# Mutating a minibinder against a response regulator transcription factor

The target was a response regulator transcription factor.

Target sequence: MPVDTLVCIIDDDEAIRESLRLLLYAGDLRSVSYPSADAFLADQALQTIDCLLLDIRMPGTDGLELFRILKRRRFAAPVIFITGHGDIPLAVSAIKQGAFDFLTKPFMEGELLAKVRAAIEHSRSGLQQRLELQNLQSRVDACTPRERDVMQFLVKGLSNKGIAETLGISPRTVEIHRAHVMEKMEADSLPTLVRMIAMLDTGDATDGPPAGPESPFSPSD

Starting binder sequence: SLTPADRKMQAIAARARRKAAAGTITREDIAADFKELRRIIEEDPNFSRRIFYELLRLLDRLLNA

Predicted structure:
């Protein structure tokens, strides 16, 4: 794990916070802890969090209420609930609402570390993918409208002649646009370009109803 | 062989077991034992992992009893 990862713990019980910090330290994971949801929400100096360990039952704003707040604020870090045995149905419901996982007390150190590391890896993988898609989209946006027209048909497998006929332009003009597309997209081959566009088409999936991705050939705002 | 950190961890375990057997262990005692354990391993990174996890499991069991 990168040495700058940060795990956040929110639990009103000092003994639980200290146990978790100790387990994480022994697993080479930095951590910070908060005794309440309100203390966490008030800390404006907090750095990027890579995983949140969140107790369900806390005085005041409880863990499920905090989770709903964090979802509305588009909090990016994966959430793992820490729960007592009697709260397992609540934890399962939270998983269905987008929590990454849960742990029941008492937990084994191996299970805690494995779940925390899995959550961090999942989050970093998703961020990496989003950054790559943003970069690809900006390359598409840098193409002219005509270049995007040519690119659209290239990835559908039309020949230069077929593209020329479809767009009402000469095959020589298609070759010029094709060369500019390959350069602007930083693609060294047609198979590479096809894979880039396929990533844009499939990487736009969300948890909600499938919104078909916006055509990668139309500029976004 | 046992380091000074290992001996300190074993002393914590013995004390926690005595308090548990007597029925006098509190959550505050357990929290203090976790804090002391953290200080021990931060000061001496060559502590025995086996003894550390045995103590940690003991304290977690007492906390959740």
């Amino acid at each position: 794990m990168p040495v700058d990862t940060l795990v956040c713990i929110i639990d009103d019980d000092e003994a639980i916070r200290e146990s978790l910090r100790l387990l994480l330290y022994a697993g080479d994971l930095r951590s910070v802890s908060y005794p309440s949801a309100d203390a966490f929400l008030a800390d404006q100096a907090l750095q990027t969090i890579d995983c949140l360990l969140l107790d369900i039952r806390m005085p005041g704003t409880d863990g499920l209420e905090l989770f709903r707040i964090l979802k509305r604020r588009r909090f990016a870090a994966p959430v793992i609930f820490i729960t007592g045995h009697g709260d397992i149905p609540l934890a399962v419901s939270a998983i269905k609402q987008g929590a990454f996982d849960f742990l029941t007390k008492p937990f084994m150190e191996g299970e805690l570390l494995a779940k925390v590391r899995a959550a961090i890896e999942h989050s970093r993988s998703g961020l990496q993918q989003r950054l790559e898609l943003q970069n690809l989209q900006s390359r598409v946006d840098a193409c002219t409208p005509r270049e995007r027209d040519v690119m659209q048909f290239l990835v559908k497998g039309l020949s230069n002649k077929g593209i020329a006929e479809t767009l009402g332009i000469s095959p020589r003009t298609v070759e010029i646009h094709r060369a500019h597309v390959m350069e602007k997209m930083e693609a060294d081959s047609l198979p590479t370009l096809v894979r880039m566009i396929a990533m844009l088409d499939t990487g736009d999936a969300t948890d909600g109803p499938p919104a078909g991705p916006e055509s990668p050939f139309s500029p976004s705002d | 062989s046992l380091t000074p950190a290992d001996r300190k961890m074993q002393a914590i375990a013995a004390r926690a077991r005595r308090k548990a057997a007597a029925g006098t262990i509190t959550r505050e005692d357990i929290a203090a034992d976790f804090k002391e354990l953290r200080r021990i391993i931060e000061e001496d990174p060559n502590f025995s992992r086996r003894i550390f996890y045995e103590l940690l499991r003991l304290l977690d069991r007492l906390l959740n009893a």

All structures and outcomes described here were computed predictions, with no experiment to confirm them.

## 1. Arg38Tyr

Arg38Tyr, in the binder's second helix, weakened predicted binding, and the starting design remained the incumbent. The mutation exchanged a flexible, positively charged side chain for a neutral aromatic ring. Neither design could be placed reliably on the target, so no particular contact explained the loss.

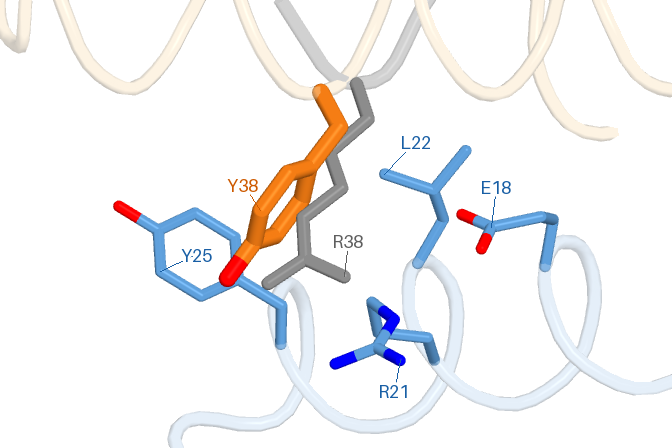
Arg38Tyr is shown with the old side chain in gray, the new one in orange, and target residues Glu18, Arg21, Leu22 and Tyr25 in blue. Dashes in these pictures mark polar contacts in a single prediction; the text counts only contacts that most of the models share.

## 2. Phe34His

With Phe34His, also in the second helix, predicted binding was essentially unchanged. Unlike the incumbent, this variant had a well-defined placement, with the smaller, more polar ring lying against target Glu18, Ser19 and Leu22. Those contacts brought no overall advantage, and the mutation was not kept.

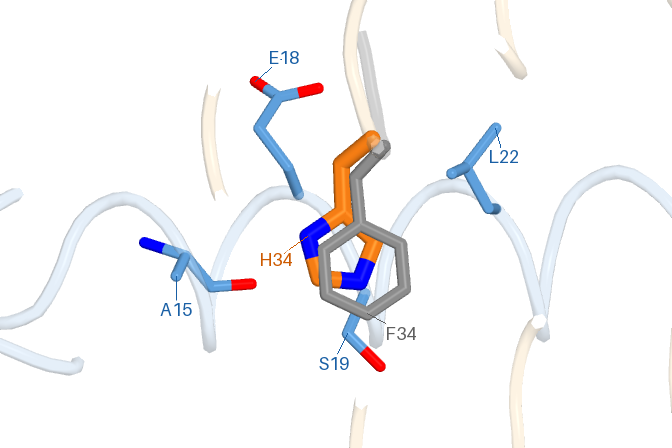
Phe34His is shown with target Ala15, Glu18, Ser19 and Leu22.

## 3. Arg57Tyr

Arg57Tyr, in the binder's third helix, made no appreciable difference to predicted binding and was set aside. The complex was uncertain both before and after the charge gave way to a ring, leaving it unclear whether this position met the target.

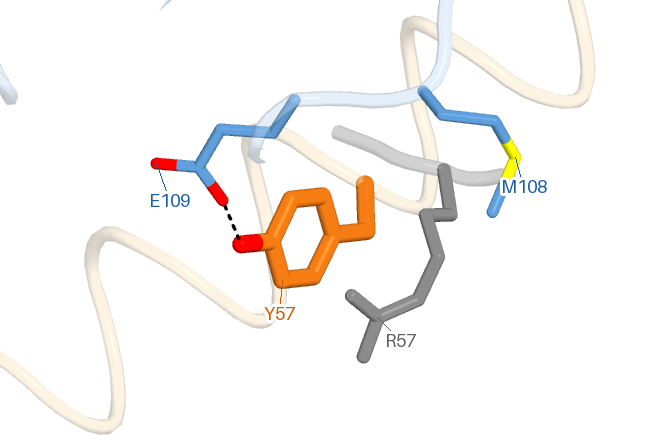
Arg57Tyr appears with target Met108 and Glu109.

## 4. Arg27Glu+Arg38Asn

The Arg27Glu+Arg38Asn variant was predicted to bind more weakly than the starting design and was discarded. It reversed one positive charge on the second helix and neutralized another. That might have made the helix a poorer partner for an acidic surface, but there was no dependable geometry to support the idea, and the effects of the two mutations could not be separated.

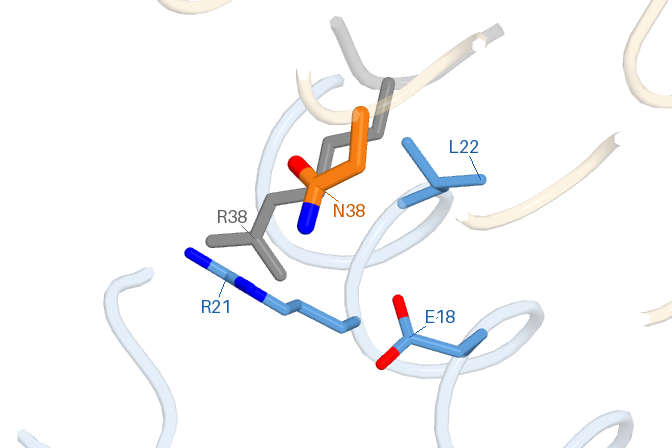
Arg38Asn is shown with target Glu18, Arg21 and Leu22.

## 5. Arg38Asp

Arg38Asp gave weaker predicted binding, leaving the incumbent in place. The binder's location was again unresolved. Aromatic and acidic replacements had now each done worse on their own, which suggested that the charge or reach of arginine was useful at this position.

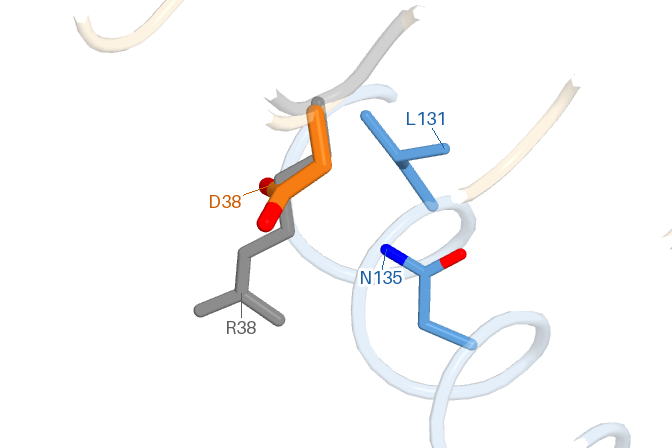
Arg38Asp is shown with target Leu131 and Asn135, the old binder being superimposed on the new pose.

## 6. Ala31Leu

Ala31Leu, in the second helix, strengthened predicted binding, and the variant became the incumbent. The previously uncertain complex took on a definite arrangement in which binder Leu31 rested against Glu14, Ala15 and Glu18 on a target helix.

Leucine reaches well beyond the methyl group of alanine. It probably helped by covering the small target Ala15 and the hydrocarbon stems of the neighboring glutamates, since even charged residues offer nonpolar surface below their tips.

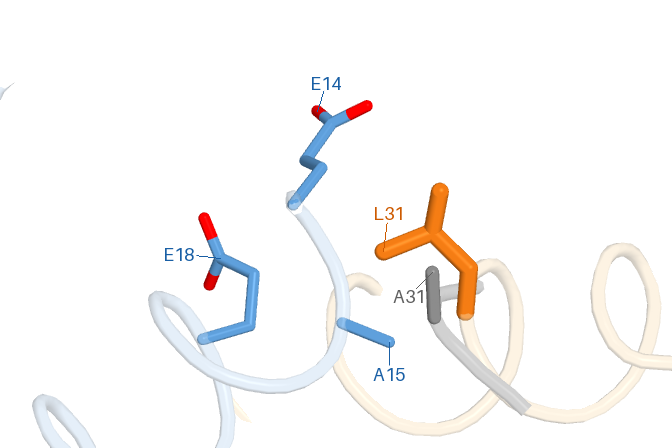
Ala31Leu appears with target Glu14, Ala15 and Glu18.

## 7. Ile41Trp

Predicted binding became much weaker when Ile41Trp was added to the new incumbent, and the mutation was dropped. Binder Ile41, late in the second helix, had leaned against target Tyr25, whereas the variant had no reliable placement. Tryptophan is also hydrophobic, but its broad, rigid ring system may have been too large for the space beside that tyrosine.

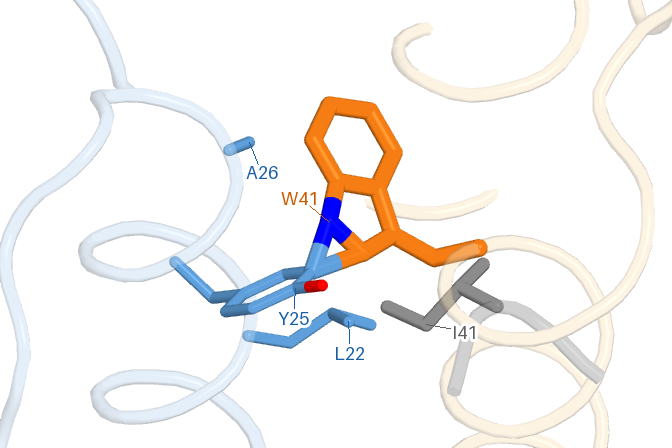
Ile41Trp is shown with target Leu22, Tyr25 and Ala26.

## 8. Phe34Ile+Ile41Thr

Phe34Ile+Ile41Thr greatly weakened predicted binding and was rejected. In the incumbent, binder Phe34 had covered target Glu18, Ser19 and Leu22, while binder Ile41 met target Tyr25. After the change, the complex was no longer well defined.

Isoleucine branches close to the backbone and fills space differently from phenylalanine, while threonine shortens a greasy side chain and adds a hydroxyl group. Either mutation, or both, could have spoiled the fit of the second helix.

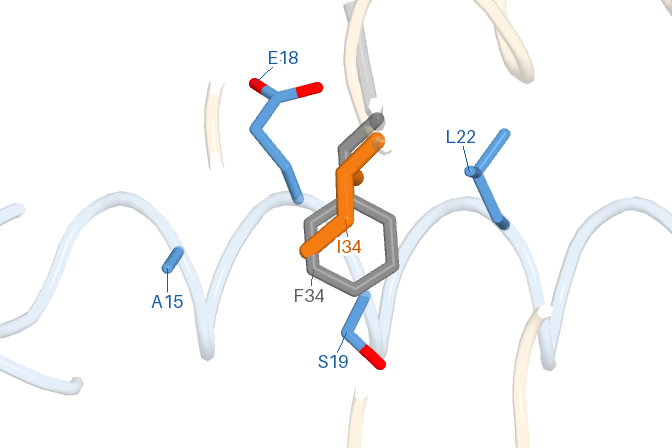
Phe34Ile is shown with target Ala15, Glu18, Ser19 and Leu22.

## 9. Arg49Trp+Tyr53Val

The third-helix pair Arg49Trp+Tyr53Val left predicted binding far weaker than the incumbent's and was not retained. Binder Arg49 had only grazed target Ala26 and Asp28, and binder Tyr53 had lain against target Ala26 and Glu109. The variant could not be positioned with confidence. A bulky ring in place of a positive charge near an aspartate may have been unfavorable, as may valine's poor tendency to form helices, but neither effect was isolated.

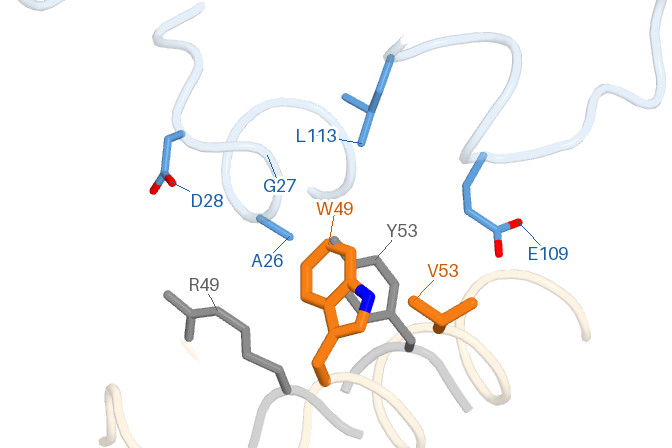
Arg49Trp+Tyr53Val appears with target Ala26, Gly27, Asp28, Glu109 and Leu113.

## 10. Arg27Phe

Arg27Phe, near the start of the second helix, sharply weakened predicted binding, so the arginine stayed. It had formed a salt bridge with Asp13 in a target loop, an interaction that phenylalanine cannot make. The variant also lost its defined placement, suggesting that this charge pair helped to locate one end of the helix.

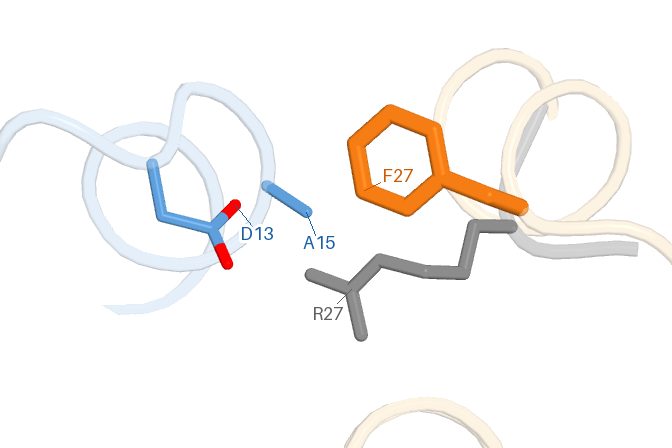
Arg27Phe is shown with target Asp13 and Ala15.

## 11. Tyr53Lys

Predicted binding was stronger with Tyr53Lys, which joined Ala31Leu in the incumbent. The tyrosine had pressed against target Ala26 and Glu109, while the lysine only brushed them. Elsewhere, binder Phe52 gained contact with target Tyr25, and target Arg21 lost both its packing with binder Arg38 and its salt bridge to binder Glu42.

These mixed changes did not clearly account for the gain. A flexible, positive side chain may have suited the surroundings of target Glu109 and allowed the neighboring binder Phe52 to settle more favorably.

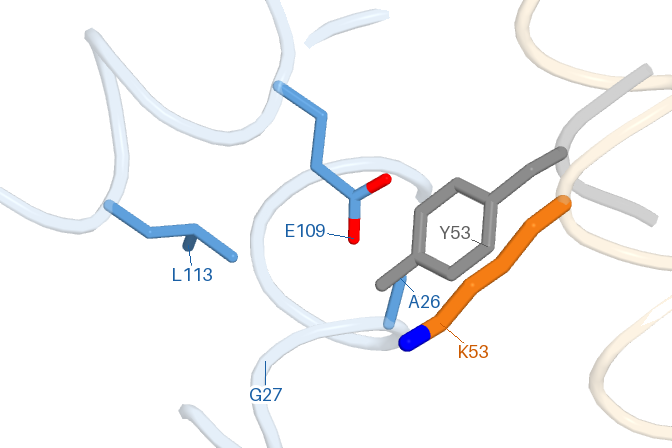
Tyr53Lys appears with target Ala26, Gly27, Glu109 and Leu113.

## 12. Phe34Leu+Asp60Val

Phe34Leu+Asp60Val made predicted binding much stronger, and both mutations were carried forward. On the second helix, binder Leu34 preserved the contacts that phenylalanine had made with target Glu18, Ser19 and Leu22. On the third, the hydrogen bond from binder Asp60 to target Ser19 gave way to packing between binder Val60 and target Leu23.

Removing water from a carboxylate is costly, and a hydrogen bond may not repay that cost. Valine plausibly avoided the penalty while extending the hydrophobic interface, and leucine may have fitted the target helix more easily than a flat ring. Because the mutations arrived together, the credit belonged to the pair.

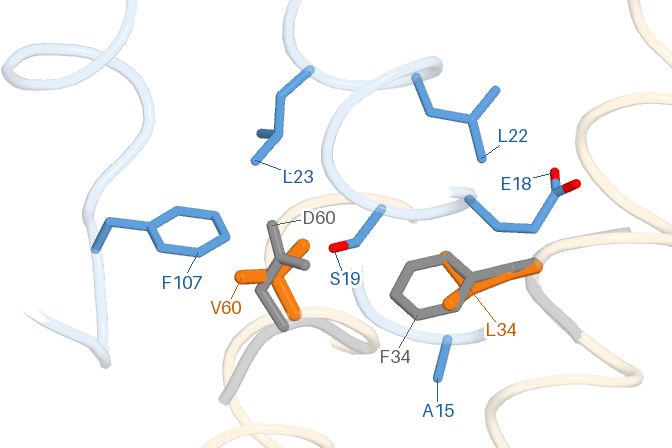
Phe34Leu+Asp60Val is shown with target Ala15, Glu18, Ser19, Leu22, Leu23 and Phe107.

## 13. Phe52Ile

The Phe52Ile variant, altered in the third helix, was predicted to bind far more weakly than the new incumbent and was discarded. The phenylalanine ring had spanned target Leu22, Tyr25 and Ala26, but isoleucine reached only the alanine. Binder Lys35 also ceased to pack against target Glu18. Hydrophobic character alone seemed insufficient at position 52, where the smaller side chain could not bridge the patch.

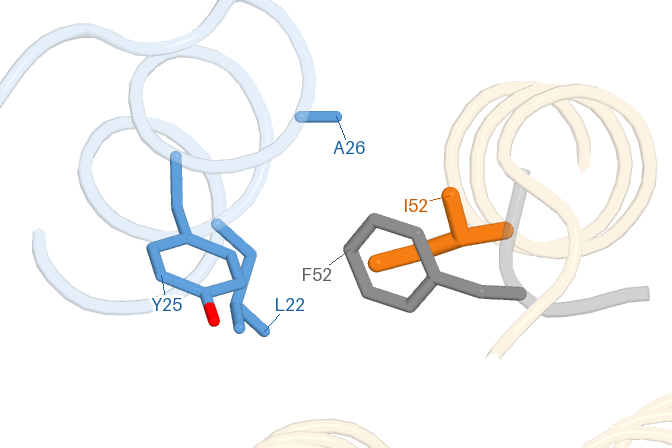
Phe52Ile appears with target Leu22, Tyr25 and Ala26.

## 14. Phe52Leu

Phe52Leu weakened predicted binding, though less severely than isoleucine had, and the incumbent stood. Leucine retained contact with target Tyr25 and Ala26 but not Leu22, and binder Lys35 again lost its packing against target Glu18.

New interactions did not compensate: binder Leu34 touched target Ala15, binder Lys53 met target Glu109, and binder Arg49 hydrogen-bonded to the backbone of target Tyr25. Across phenylalanine, leucine and isoleucine, the outcome appeared to follow how fully position 52 covered the target's hydrophobic patch.

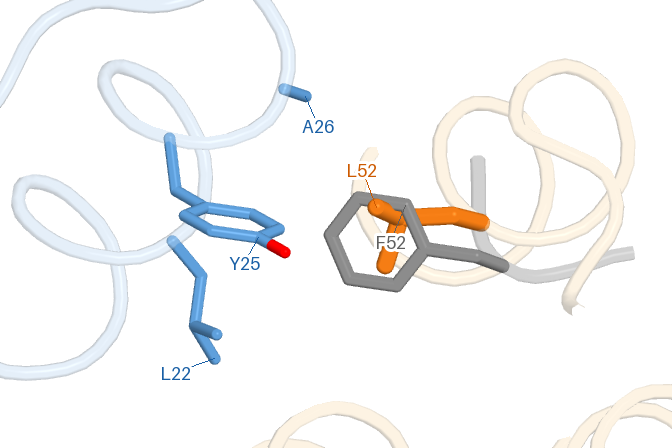
Phe52Leu is shown with target Leu22, Tyr25 and Ala26.

## 15. Leu31Arg

Leu31Arg led to weaker predicted binding and was not adopted. Arginine still lay against target Glu14 and Ala15, but it gave up leucine's contact with target Glu18 and formed no salt bridge. Nearby, binder Leu34 shifted from target Glu18 to Ala15, and binder Lys35 and Arg38 gained packing against target Glu14 and Glu18, respectively. Binder Lys53 lost its packing against target Ala26.

Although the acidic neighborhood might have seemed suited to a positive charge, compact nonpolar packing apparently mattered more at position 31.

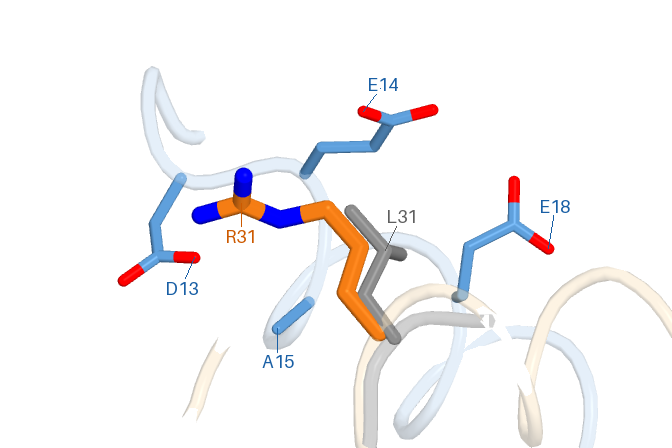
Leu31Arg appears with target Asp13, Glu14, Ala15 and Glu18.

## 16. Leu31Lys+Arg38His

With Leu31Lys+Arg38His, predicted binding was much weaker, and neither mutation was kept. Binder Lys31 retained contact with target Glu14 and Ala15 and added a salt bridge to that glutamate, against which binder Lys35 now also packed. However, binder positions 31 and 34 both lost their packing against target Glu18.

Binder Arg38 had formed a salt bridge with target Glu18 and rested on target Leu22, despite lying near the like charge of target Arg21. Histidine kept the leucine contact, packed against target Arg21 and hydrogen-bonded to both charged residues, but the salt bridge was gone. A looser grip around target Glu18 was a plausible cause, to which either mutation could have contributed.

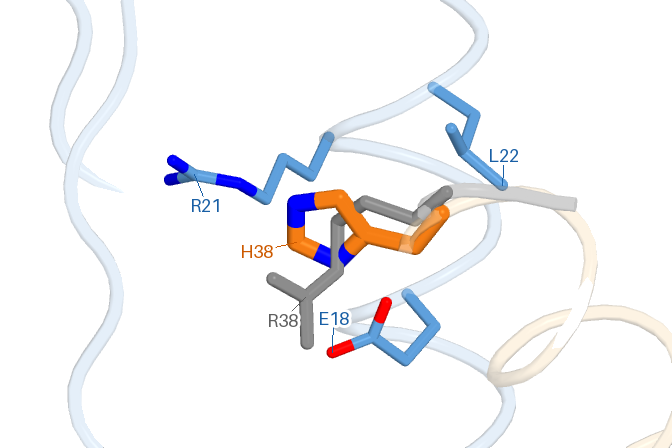
Arg38His is shown with target Glu18, Arg21 and Leu22.

## 17. Lys53Arg

Lys53Arg left predicted binding about the same, so lysine was retained. Arginine kept the packing against target Ala26, added a hydrogen bond to its backbone and formed a salt bridge with target Glu109. The cost of dehydrating these groups and immobilizing a long side chain may have offset the added interactions.

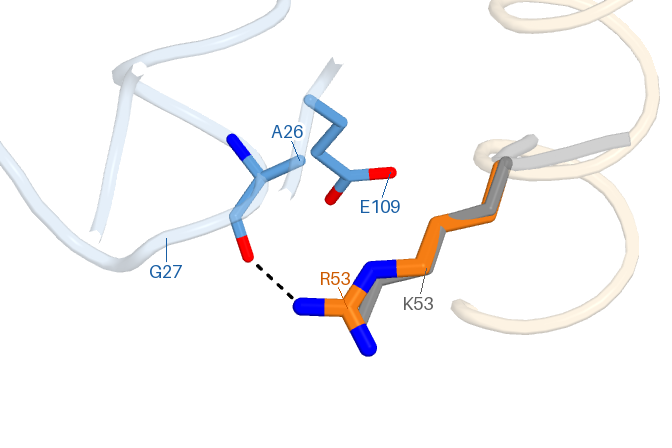
Lys53Arg appears with target Ala26, Gly27 and Glu109.

## What the predictions favored

The best design was variant 12, which carried Ala31Leu+Phe34Leu+Tyr53Lys+Asp60Val. It had a confidently modelled interface and much stronger predicted binding than the starting design.

Its sequence was: SLTPADRKMQAIAARARRKAAAGTITREDILADLKELRRIIEEDPNFSRRIFKELLRLLVRLLNA

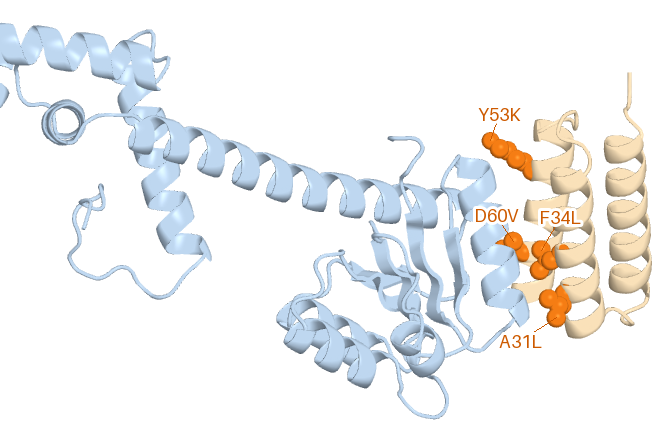
The whole final complex is shown with the target in pale blue, the binder in pale orange, and the side chains that differ from the start as orange spheres.

The predictions favored a largely nonpolar face, formed by the binder's second and third helices, laid along the target helix from Glu14 to Ala26. Leucines at binder positions 31 and 34 covered its first turns. Binder Leu37, Leu56 and Val60 met the patch formed by target Leu22 and Leu23, although the choices at binder positions 34 and 60 were supported only as a pair. Binder Ile41 and Phe47 lay against target Tyr25, and position 52 did best with a phenylalanine broad enough to span target Leu22, Tyr25 and Ala26.

Around this core, the preferred design placed long, positive side chains. Binder Arg27, Lys35, Arg38 and Arg49 paired with target Asp13, Glu14, Glu18 and Asp28, respectively, while lysine and arginine served about equally at binder position 53.

The predictions argued against replacing binder Arg27 or Arg38, putting a positive charge at position 31, enlarging position 41 to tryptophan, or trading the ring at position 52 for a smaller aliphatic side chain. They favored keeping the close nonpolar fit intact, since added hydrogen bonds and salt bridges did not make up for its loss.